# A minibinder against a marine prolyl 4-hydroxylase domain protein

The surface covered by this binder combined an exposed β-strand edge with neighbouring helices bearing both nonpolar and acidic side chains. It belonged to a prolyl 4-hydroxylase alpha subunit Fe(2+) 2OG dioxygenase domain-containing protein from a marine metagenome. All structures and binding outcomes here were computed, and none was measured in an assay.

Target sequence: MEEFNDLISCPTAHQVSYEIMHSGEMLYDLEQMTGISGLLPDPHLVGAGFSIFRDGSYLGPHYDFNWNDRLRLHRKLTSLLFITPGWKEEWGGHHELWTNSPDKDKNAKKAYSHVPLFNRFYIDENVKKGPYHAVSKVNCPDEVEGRCAIRFFYYISSSEYDPNDPPHKSIYTTNEYTHNKLYEEEYNKS

Starting binder: MSLFERFLRYLSPYDDDDDDDDTVEVEEEDLDDDDNVYIFDFLSWVRARINARRRGGDPVTFRFR

The 65-residue binder had two helices and three strands, with its second strand paired to the target's along the backbone. Each round applied several mutations to the current lead, initially the starting design. Mutated residues are always the binder's.

## Round 1: leucine in place of Ile39, lysine in place of Phe40, histidine in place of Phe62

On the second strand, Ile39 touched target His114 and Arg120, while Phe40 lay against target Met33, Phe121 and Ile123. Phe62, on the third strand, met target Asp29 and Met33.

The predicted verdict was a large loss, and the variant was dropped. It had no reliable pose. Burying a lysine charge among nonpolar side chains was a plausible cause, though it was not tested alone.

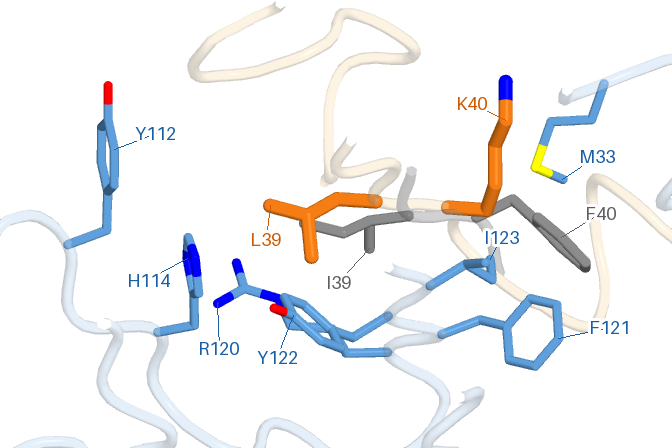
Lysine in place of Phe40 and leucine in place of Ile39 near target Met33, His114, Arg120 and Phe121, with old side chains gray, new ones orange and target residues blue. Dashes in these pictures mark polar contacts in a single prediction; the description keeps to bonds found in a majority of the models.

## Round 2: glycine in place of Arg6, aspartate in place of Glu29, alanine in place of Val60

Arg6, in the first helix, rested on target Val16, and Glu29, in the first strand, on target Tyr112. Loop residue Val60 grazed target Asp29.

Built from the current lead, this variant was the weaker predicted binder and was discarded. The new aspartate hydrogen-bonded to target Tyr112, but the pose shifted and the first helix left target Glu19 and Glu25. Glycine may have loosened that helix.

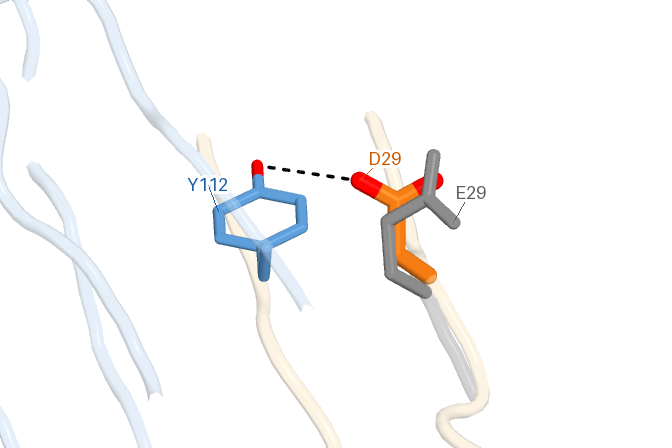
Aspartate in place of Glu29, beside target Tyr112.

## Round 3: phenylalanine in place of Tyr10, aspartate in place of Leu31, isoleucine in place of Val46, tyrosine in place of Phe62

Tyr10, in the first helix, touched target Ala13, and loop residue Leu31 touched target Tyr112. Val46, in the second helix, had no steady partner, while Phe62 covered target Asp29 and Met33.

Predicted engagement waned, so the lead stood. Tyr62 added a hydrogen bond to target Asp29, but Phe10 made only glancing contacts, and other first-helix contacts with target Leu7, Pro85 and Phe118 were lost. That packing may have been worth more than the bond.

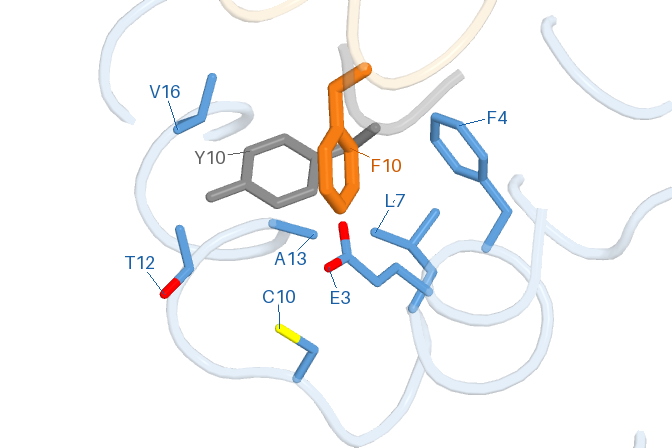
Phenylalanine in place of Tyr10, near target Leu7, Cys10 and Ala13.

## Round 4: phenylalanine in place of Arg6, alanine in place of Phe7, arginine in place of Tyr10, alanine in place of Glu29

In the first helix, Arg6 touched target Val16, Phe7 spanned target Leu7, Val16, Ser17 and Ile20, and Tyr10 met target Ala13. Glu29 leaned on target Tyr112.

Overall, the mutations left modelled binding about level and were not kept. Ala7 retained only target Ile20, while Phe6 covered target Thr12 and Val16, perhaps compensating. Ala29 still reached target Tyr112, so that contact needed no charge.

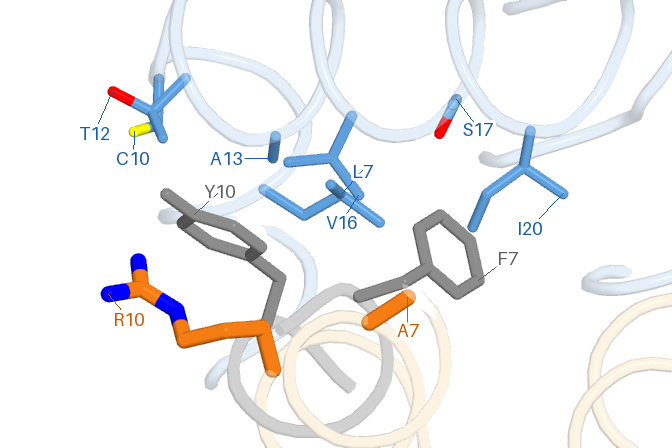
Alanine in place of Phe7 and arginine in place of Tyr10, near target Leu7, Ala13, Val16 and Ile20.

## Round 5: asparagine in place of Phe4, leucine in place of Asp34, asparagine in place of Phe42

Phe4, in the first helix, touched target Glu25, and loop residue Asp34 skimmed target Glu125 and Val127. Phe42, opening the second helix, nestled among target Ile20, Leu81 and Phe121, with backbone bonds to target Asn119.

The prediction was a heavy loss, and the lead was retained. No dependable pose emerged. A small polar amide would fill Phe42's nonpolar site poorly, making that mutation the likeliest suspect.

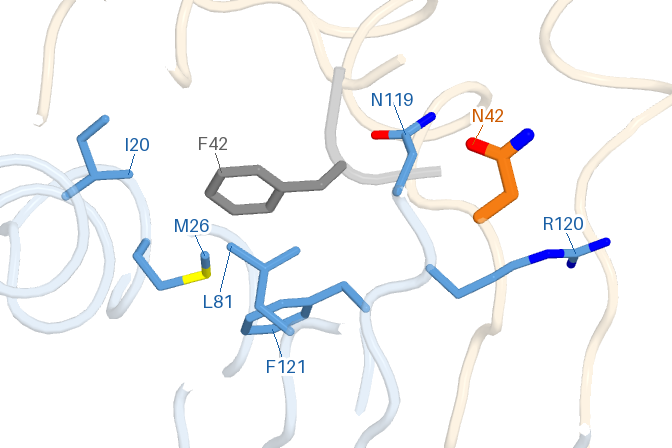
Asparagine in place of Phe42 near target Ile20, Leu81 and Phe121, with the variant laid onto the earlier pose.

## Round 6: methionine in place of Phe7, asparagine in place of Val26, methionine in place of Asp35, tyrosine in place of Phe40

Phe7 lay over target Leu7, Val16, Ser17 and Ile20. Val26, on the first strand, and Phe40 both touched target Met33, and loop residue Asp35 formed a salt bridge with target Lys128.

This variant was predicted to bind far more weakly than the current lead and was set aside. Met7 and Asn26 had no steady contacts and the salt bridge vanished, while Tyr40 kept target Met33, Ile123 and the backbone pairing. Since alanine had been tolerated at position 7, the losses probably acted together.

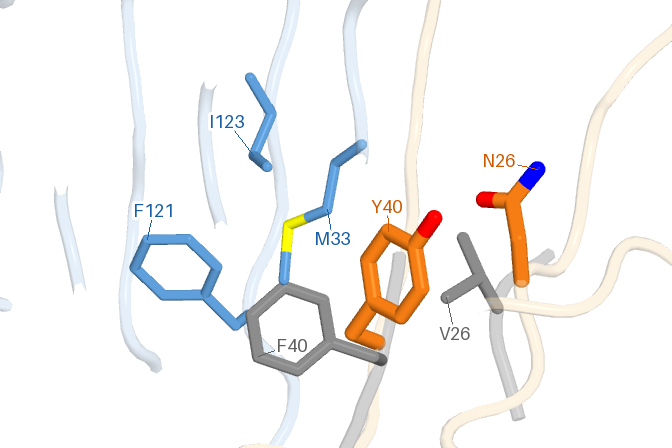
Tyrosine in place of Phe40 and asparagine in place of Val26, near target Met33, Phe121 and Ile123.

## Round 7: methionine in place of Leu3, phenylalanine in place of Tyr14, methionine in place of Glu29, lysine in place of Trp45

At either end of the first helix, Leu3 touched target Glu19 and Ile20, and Tyr14 touched target Phe4, Pro85 and Phe118. Glu29 met target Tyr112. Trp45, in the second helix, covered target Ile20, Glu25 and Met26 and hydrogen-bonded to target Asp29.

Predicted engagement persisted roughly unchanged, as did the lead. The pose shifted, Met3 moved to target Ile83, and Phe14 disengaged. Lys45 formed a salt bridge with target Asp29, which may have offset the missing ring.

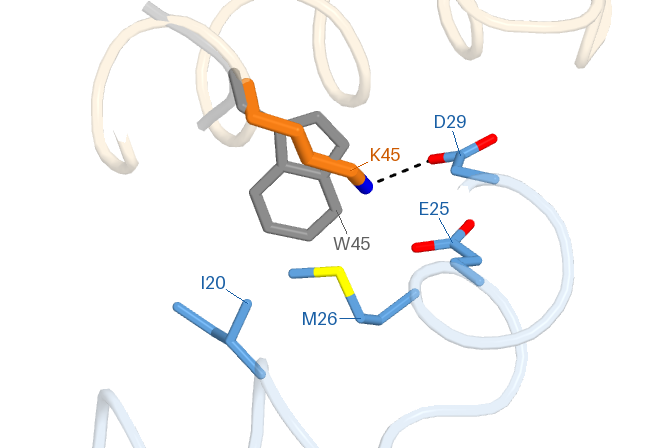
Lysine in place of Trp45, near target Ile20, Glu25, Met26 and Asp29.

## Round 8: tyrosine in place of Phe7, phenylalanine in place of Tyr14, lysine in place of Asp33

Phe7 sat on target Leu7, Val16, Ser17 and Ile20, and Tyr14 hydrogen-bonded to the backbone of target Phe4. Loop residue Asp33 brushed target Lys128.

In effect, modelled binding moved little, and nothing was carried forward. Tyr7 hydrogen-bonded to target Asn119, but binder Phe42 and Leu43 lost backbone bonds to that residue, suggesting an even trade. Phe14 again lost contact.

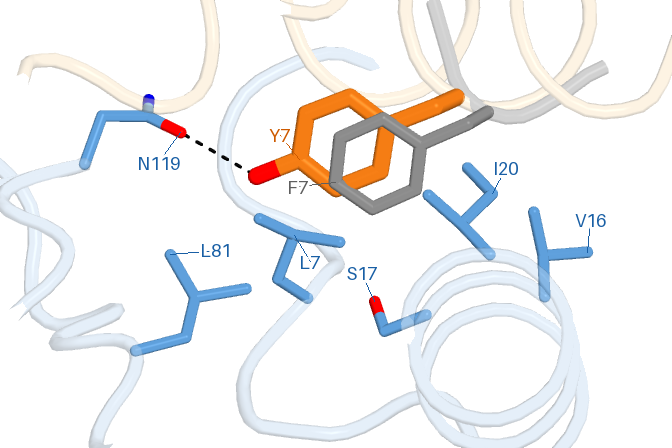
Tyrosine in place of Phe7, near target Leu7, Ile20 and Asn119.

## Round 9: phenylalanine in place of Leu11, tyrosine in place of Phe40, asparagine in place of Arg53

Leu11, in the first helix, touched target Leu7 and Phe118, and Phe40 touched target Met33, Phe121 and Ile123. Arg53, in the second helix, formed a salt bridge with target Glu25.

The predicted verdict was a gain, and the variant became the current lead. Phe11 extended to target Ile83 and Asn119, Tyr40 preserved the old contacts, and Asn53 gave up the salt bridge. Fuller filling of the mostly nonpolar site by Phe11 was the likeliest explanation, though it was not isolated.

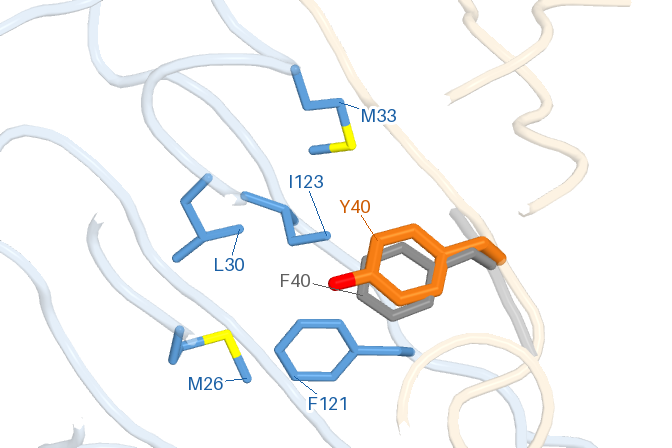
Tyrosine in place of Phe40, among target Met33, Phe121 and Ile123.

## Round 10: tryptophan in place of Tyr38, proline in place of Tyr40, glutamine in place of Leu43, isoleucine in place of Trp45

On the second strand, Tyr38 and Tyr40 paired with the backbone of target Ile123 and Phe121, respectively. In the second helix, Leu43 contacted target Asn119, and Trp45 target Ile20, Met26 and Asp29.

Made from the current lead, this was a much weaker predicted binder and was rejected. It found no credible pose. Proline lacks a backbone amide hydrogen, so it probably disrupted the strand pairing.

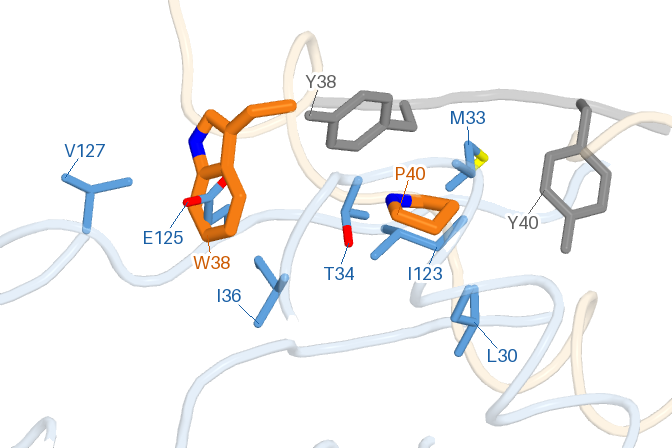
Proline in place of Tyr40 and tryptophan in place of Tyr38 near target Met33, Thr34 and Ile123, laid onto the earlier pose.

## Round 11: valine in place of Phe11, tyrosine in place of Leu31, isoleucine in place of Asp58

Phe11 reached target Leu7, Ile83, Phe118 and Asn119. In the loops, Leu31 grazed target Leu97 and Tyr112, and Asp58 grazed target Tyr28.

Computed engagement declined, and the mutations were dropped. Tyr31 found target His114, but Val11 held only target Phe118. Valine was presumably too short for the site.

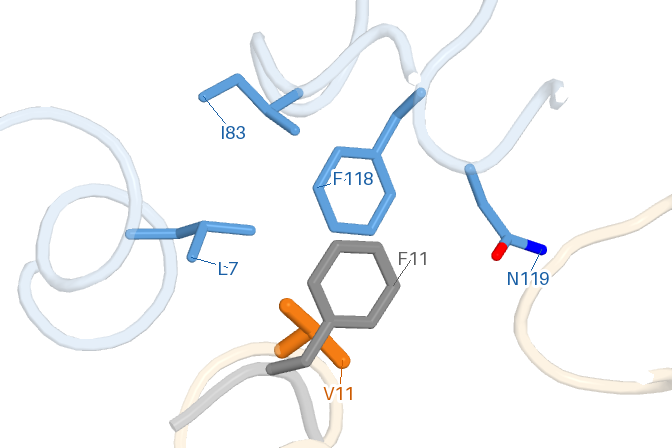
Valine in place of Phe11, near target Leu7, Ile83, Phe118 and Asn119.

## Round 12: alanine in place of Phe11, leucine in place of Gly57, leucine in place of Phe62

Phe11 occupied the same site around target Ile83 and Phe118, and loop residue Gly57 skimmed target Tyr28. Phe62 lay on target Asp29 and Met33.

Together, the mutations pushed predicted binding downward, leaving the lead in place. Ala11 only brushed target Leu7, and Leu62 lost target Met33. Both changes fitted a preference for large rings at these positions.

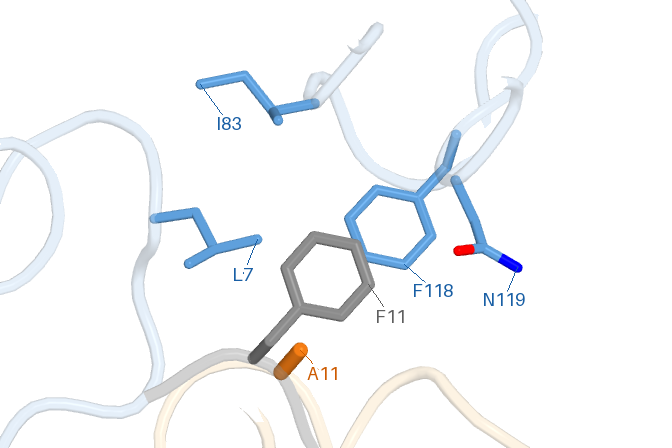
Alanine in place of Phe11, near target Leu7, Ile83, Phe118 and Asn119.

## Round 13: methionine in place of Val26, glutamate in place of Pro59, arginine in place of Phe62

Val26 touched target Met33, loop residue Pro59 touched target Tyr28 and Gln32, and Phe62 touched target Asp29 and Met33.

The prediction was a loss, and the variant was discarded. The new methionine kept its contact, but Glu59 and Arg62 had no steady partners, and binder Val60 and Phe64 also let go. The binder's tail apparently needed nonpolar packing, as arginine did not exploit target Asp29.

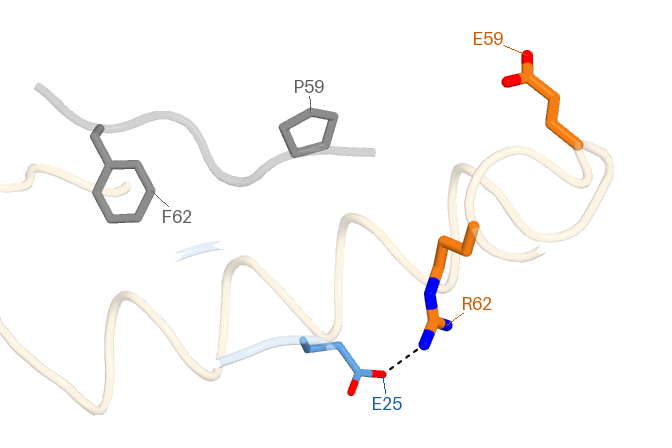
Glutamate in place of Pro59 and arginine in place of Phe62, with target Glu25 and the old binder laid onto the new pose.

## Round 14: lysine in place of Leu3, lysine in place of Arg6, glycine in place of Asn36, tyrosine in place of Trp45

Leu3 touched target Glu19 and Ile20, and Arg6 touched target Val16. Asn36, on the second strand, hydrogen-bonded to target Glu125. Trp45 met target Ile20, Met26 and Asp29.

This variant was a stronger predicted binder than the current lead and replaced it. Lys3 kept the old contacts and added target Ser23 and a salt bridge to target Glu25. Lys6 stayed on target Val16, Gly36 kept the backbone pairing, and Tyr45 hydrogen-bonded to target Asp29. Lysine's long stem and positive tip plausibly suited the partly nonpolar, acidic surface at position 3.

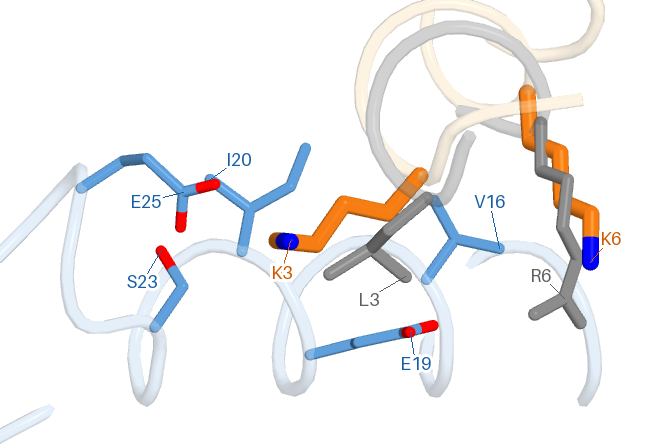
Lysines in place of Leu3 and Arg6, near target Val16, Glu19, Ile20 and Glu25.

## Round 15: valine in place of Glu29, valine in place of Ile39, serine in place of Asp41

Glu29 touched target Tyr112 and hydrogen-bonded to target His114. On the second strand, Ile39 met target His114, Arg120 and Tyr122, while Asp41 grazed target Asn119.

Predicted engagement intensified, making this the current lead. Val29 kept target Tyr112, Val39 kept target His114 and Tyr122, and Ser41 hydrogen-bonded to target Asn119. That bond may have helped, as may valine's preference for strands and the removal of two acids facing an acidic protein.

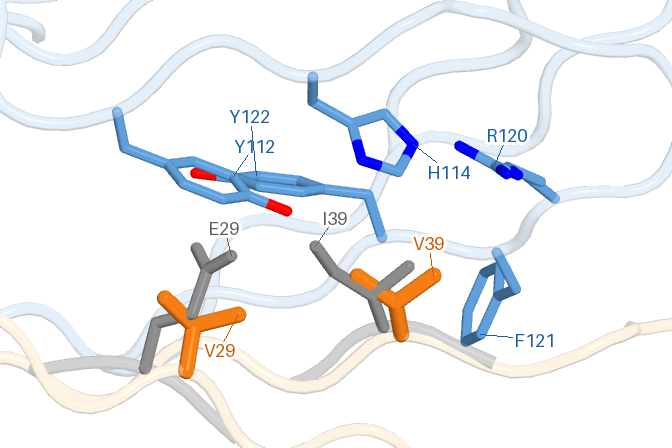
Valines in place of Ile39 and Glu29, near target Tyr112, His114, Arg120 and Tyr122.

## Round 16: tryptophan in place of Leu31, tryptophan in place of Tyr38, serine in place of Val39

Leu31 rested on target Tyr112, Tyr38 on target Met33, and Val39 on target His114 and Tyr122.

On balance, modelled binding stayed about the same, so the lead was kept. Trp31 moved to target Leu97, Ala111 and Pro131, and Trp38 added target Thr34, Ile123 and Glu125. Ser39 made only faint contacts, perhaps cancelling those additions.

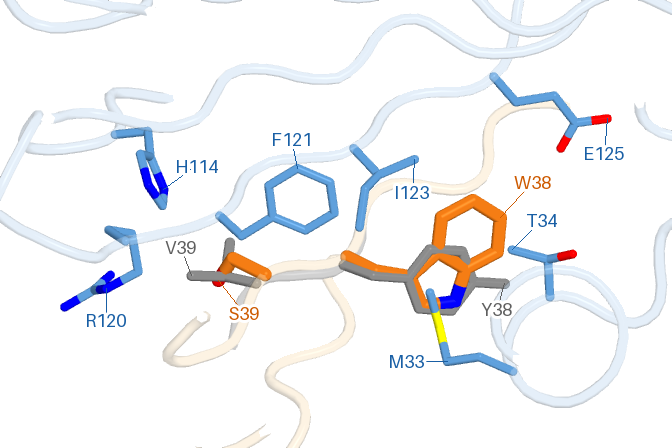
Tryptophan in place of Tyr38 and serine in place of Val39, near target Met33, Thr34, His114 and Ile123.

## Round 17: leucine in place of Asp33, tyrosine in place of Arg49, leucine in place of Phe62

Binder Asp33 had no steady partner. Arg49, in the second helix, touched target Glu25 and formed a salt bridge with target Asp29. Phe62 covered target Asp29 and Met33.

The predicted verdict was a large loss, and the variant was dropped. Tyr49 kept only target Glu25, and neither leucine made steady contact. Losing both the salt bridge and the ring probably weakened the hold around target Asp29.

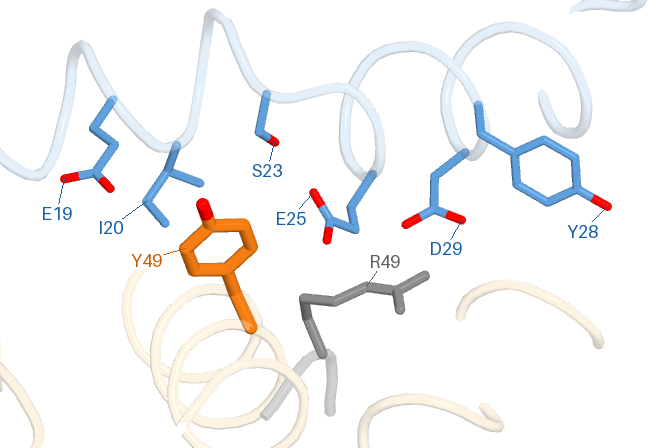
Tyrosine in place of Arg49, near target Glu25, Tyr28 and Asp29.

## The final design and what the predictions favored

The best design came from round 15 and carried the mutations of rounds 9, 14 and 15. It was predicted to bind far better than the start, with a confidently modelled interface.

Final binder: MSKFEKFLRYFSPYDDDDDDDDTVEVEEVDLDDDDGVYVYSFLSYVRARINANRRGGDPVTFRFR

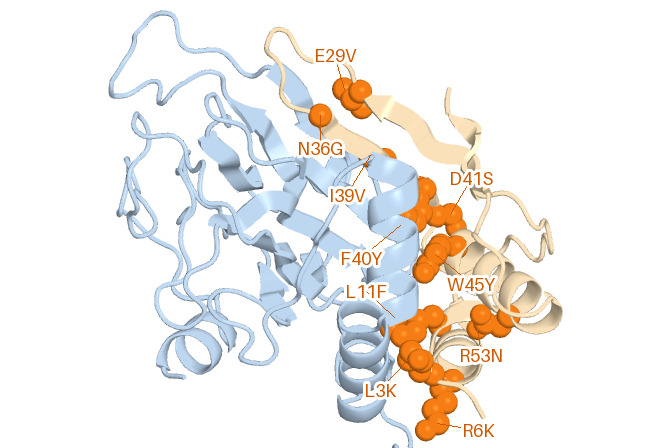
The final complex, with the target pale blue, the binder pale orange and side chains that differ from the start as orange spheres.

The predictions favored unbroken backbone pairing from binder positions 36, 38, 40 and 42 to target Glu125, Ile123, Phe121 and Asn119. Around it, they favored aromatic rings at binder position 11 near target Ile83 and Phe118, at 42 near target Ile20 and Leu81, and at 40 and 62 near target Met33. Compact valines at binder positions 29 and 39 suited the face around target Tyr112 and His114, with serine at 41 bonding to target Asn119.

For the acidic helix, the predictions favored binder Lys3 toward target Glu25, and binder Arg49 and a hydrogen-bond donor at 45 toward target Asp29. They disfavored proline in the paired strand, lysine at 40, asparagine at 42, small residues at 11 and every tested replacement of Phe62. Because mutations always came in groups, each preference remained an inference.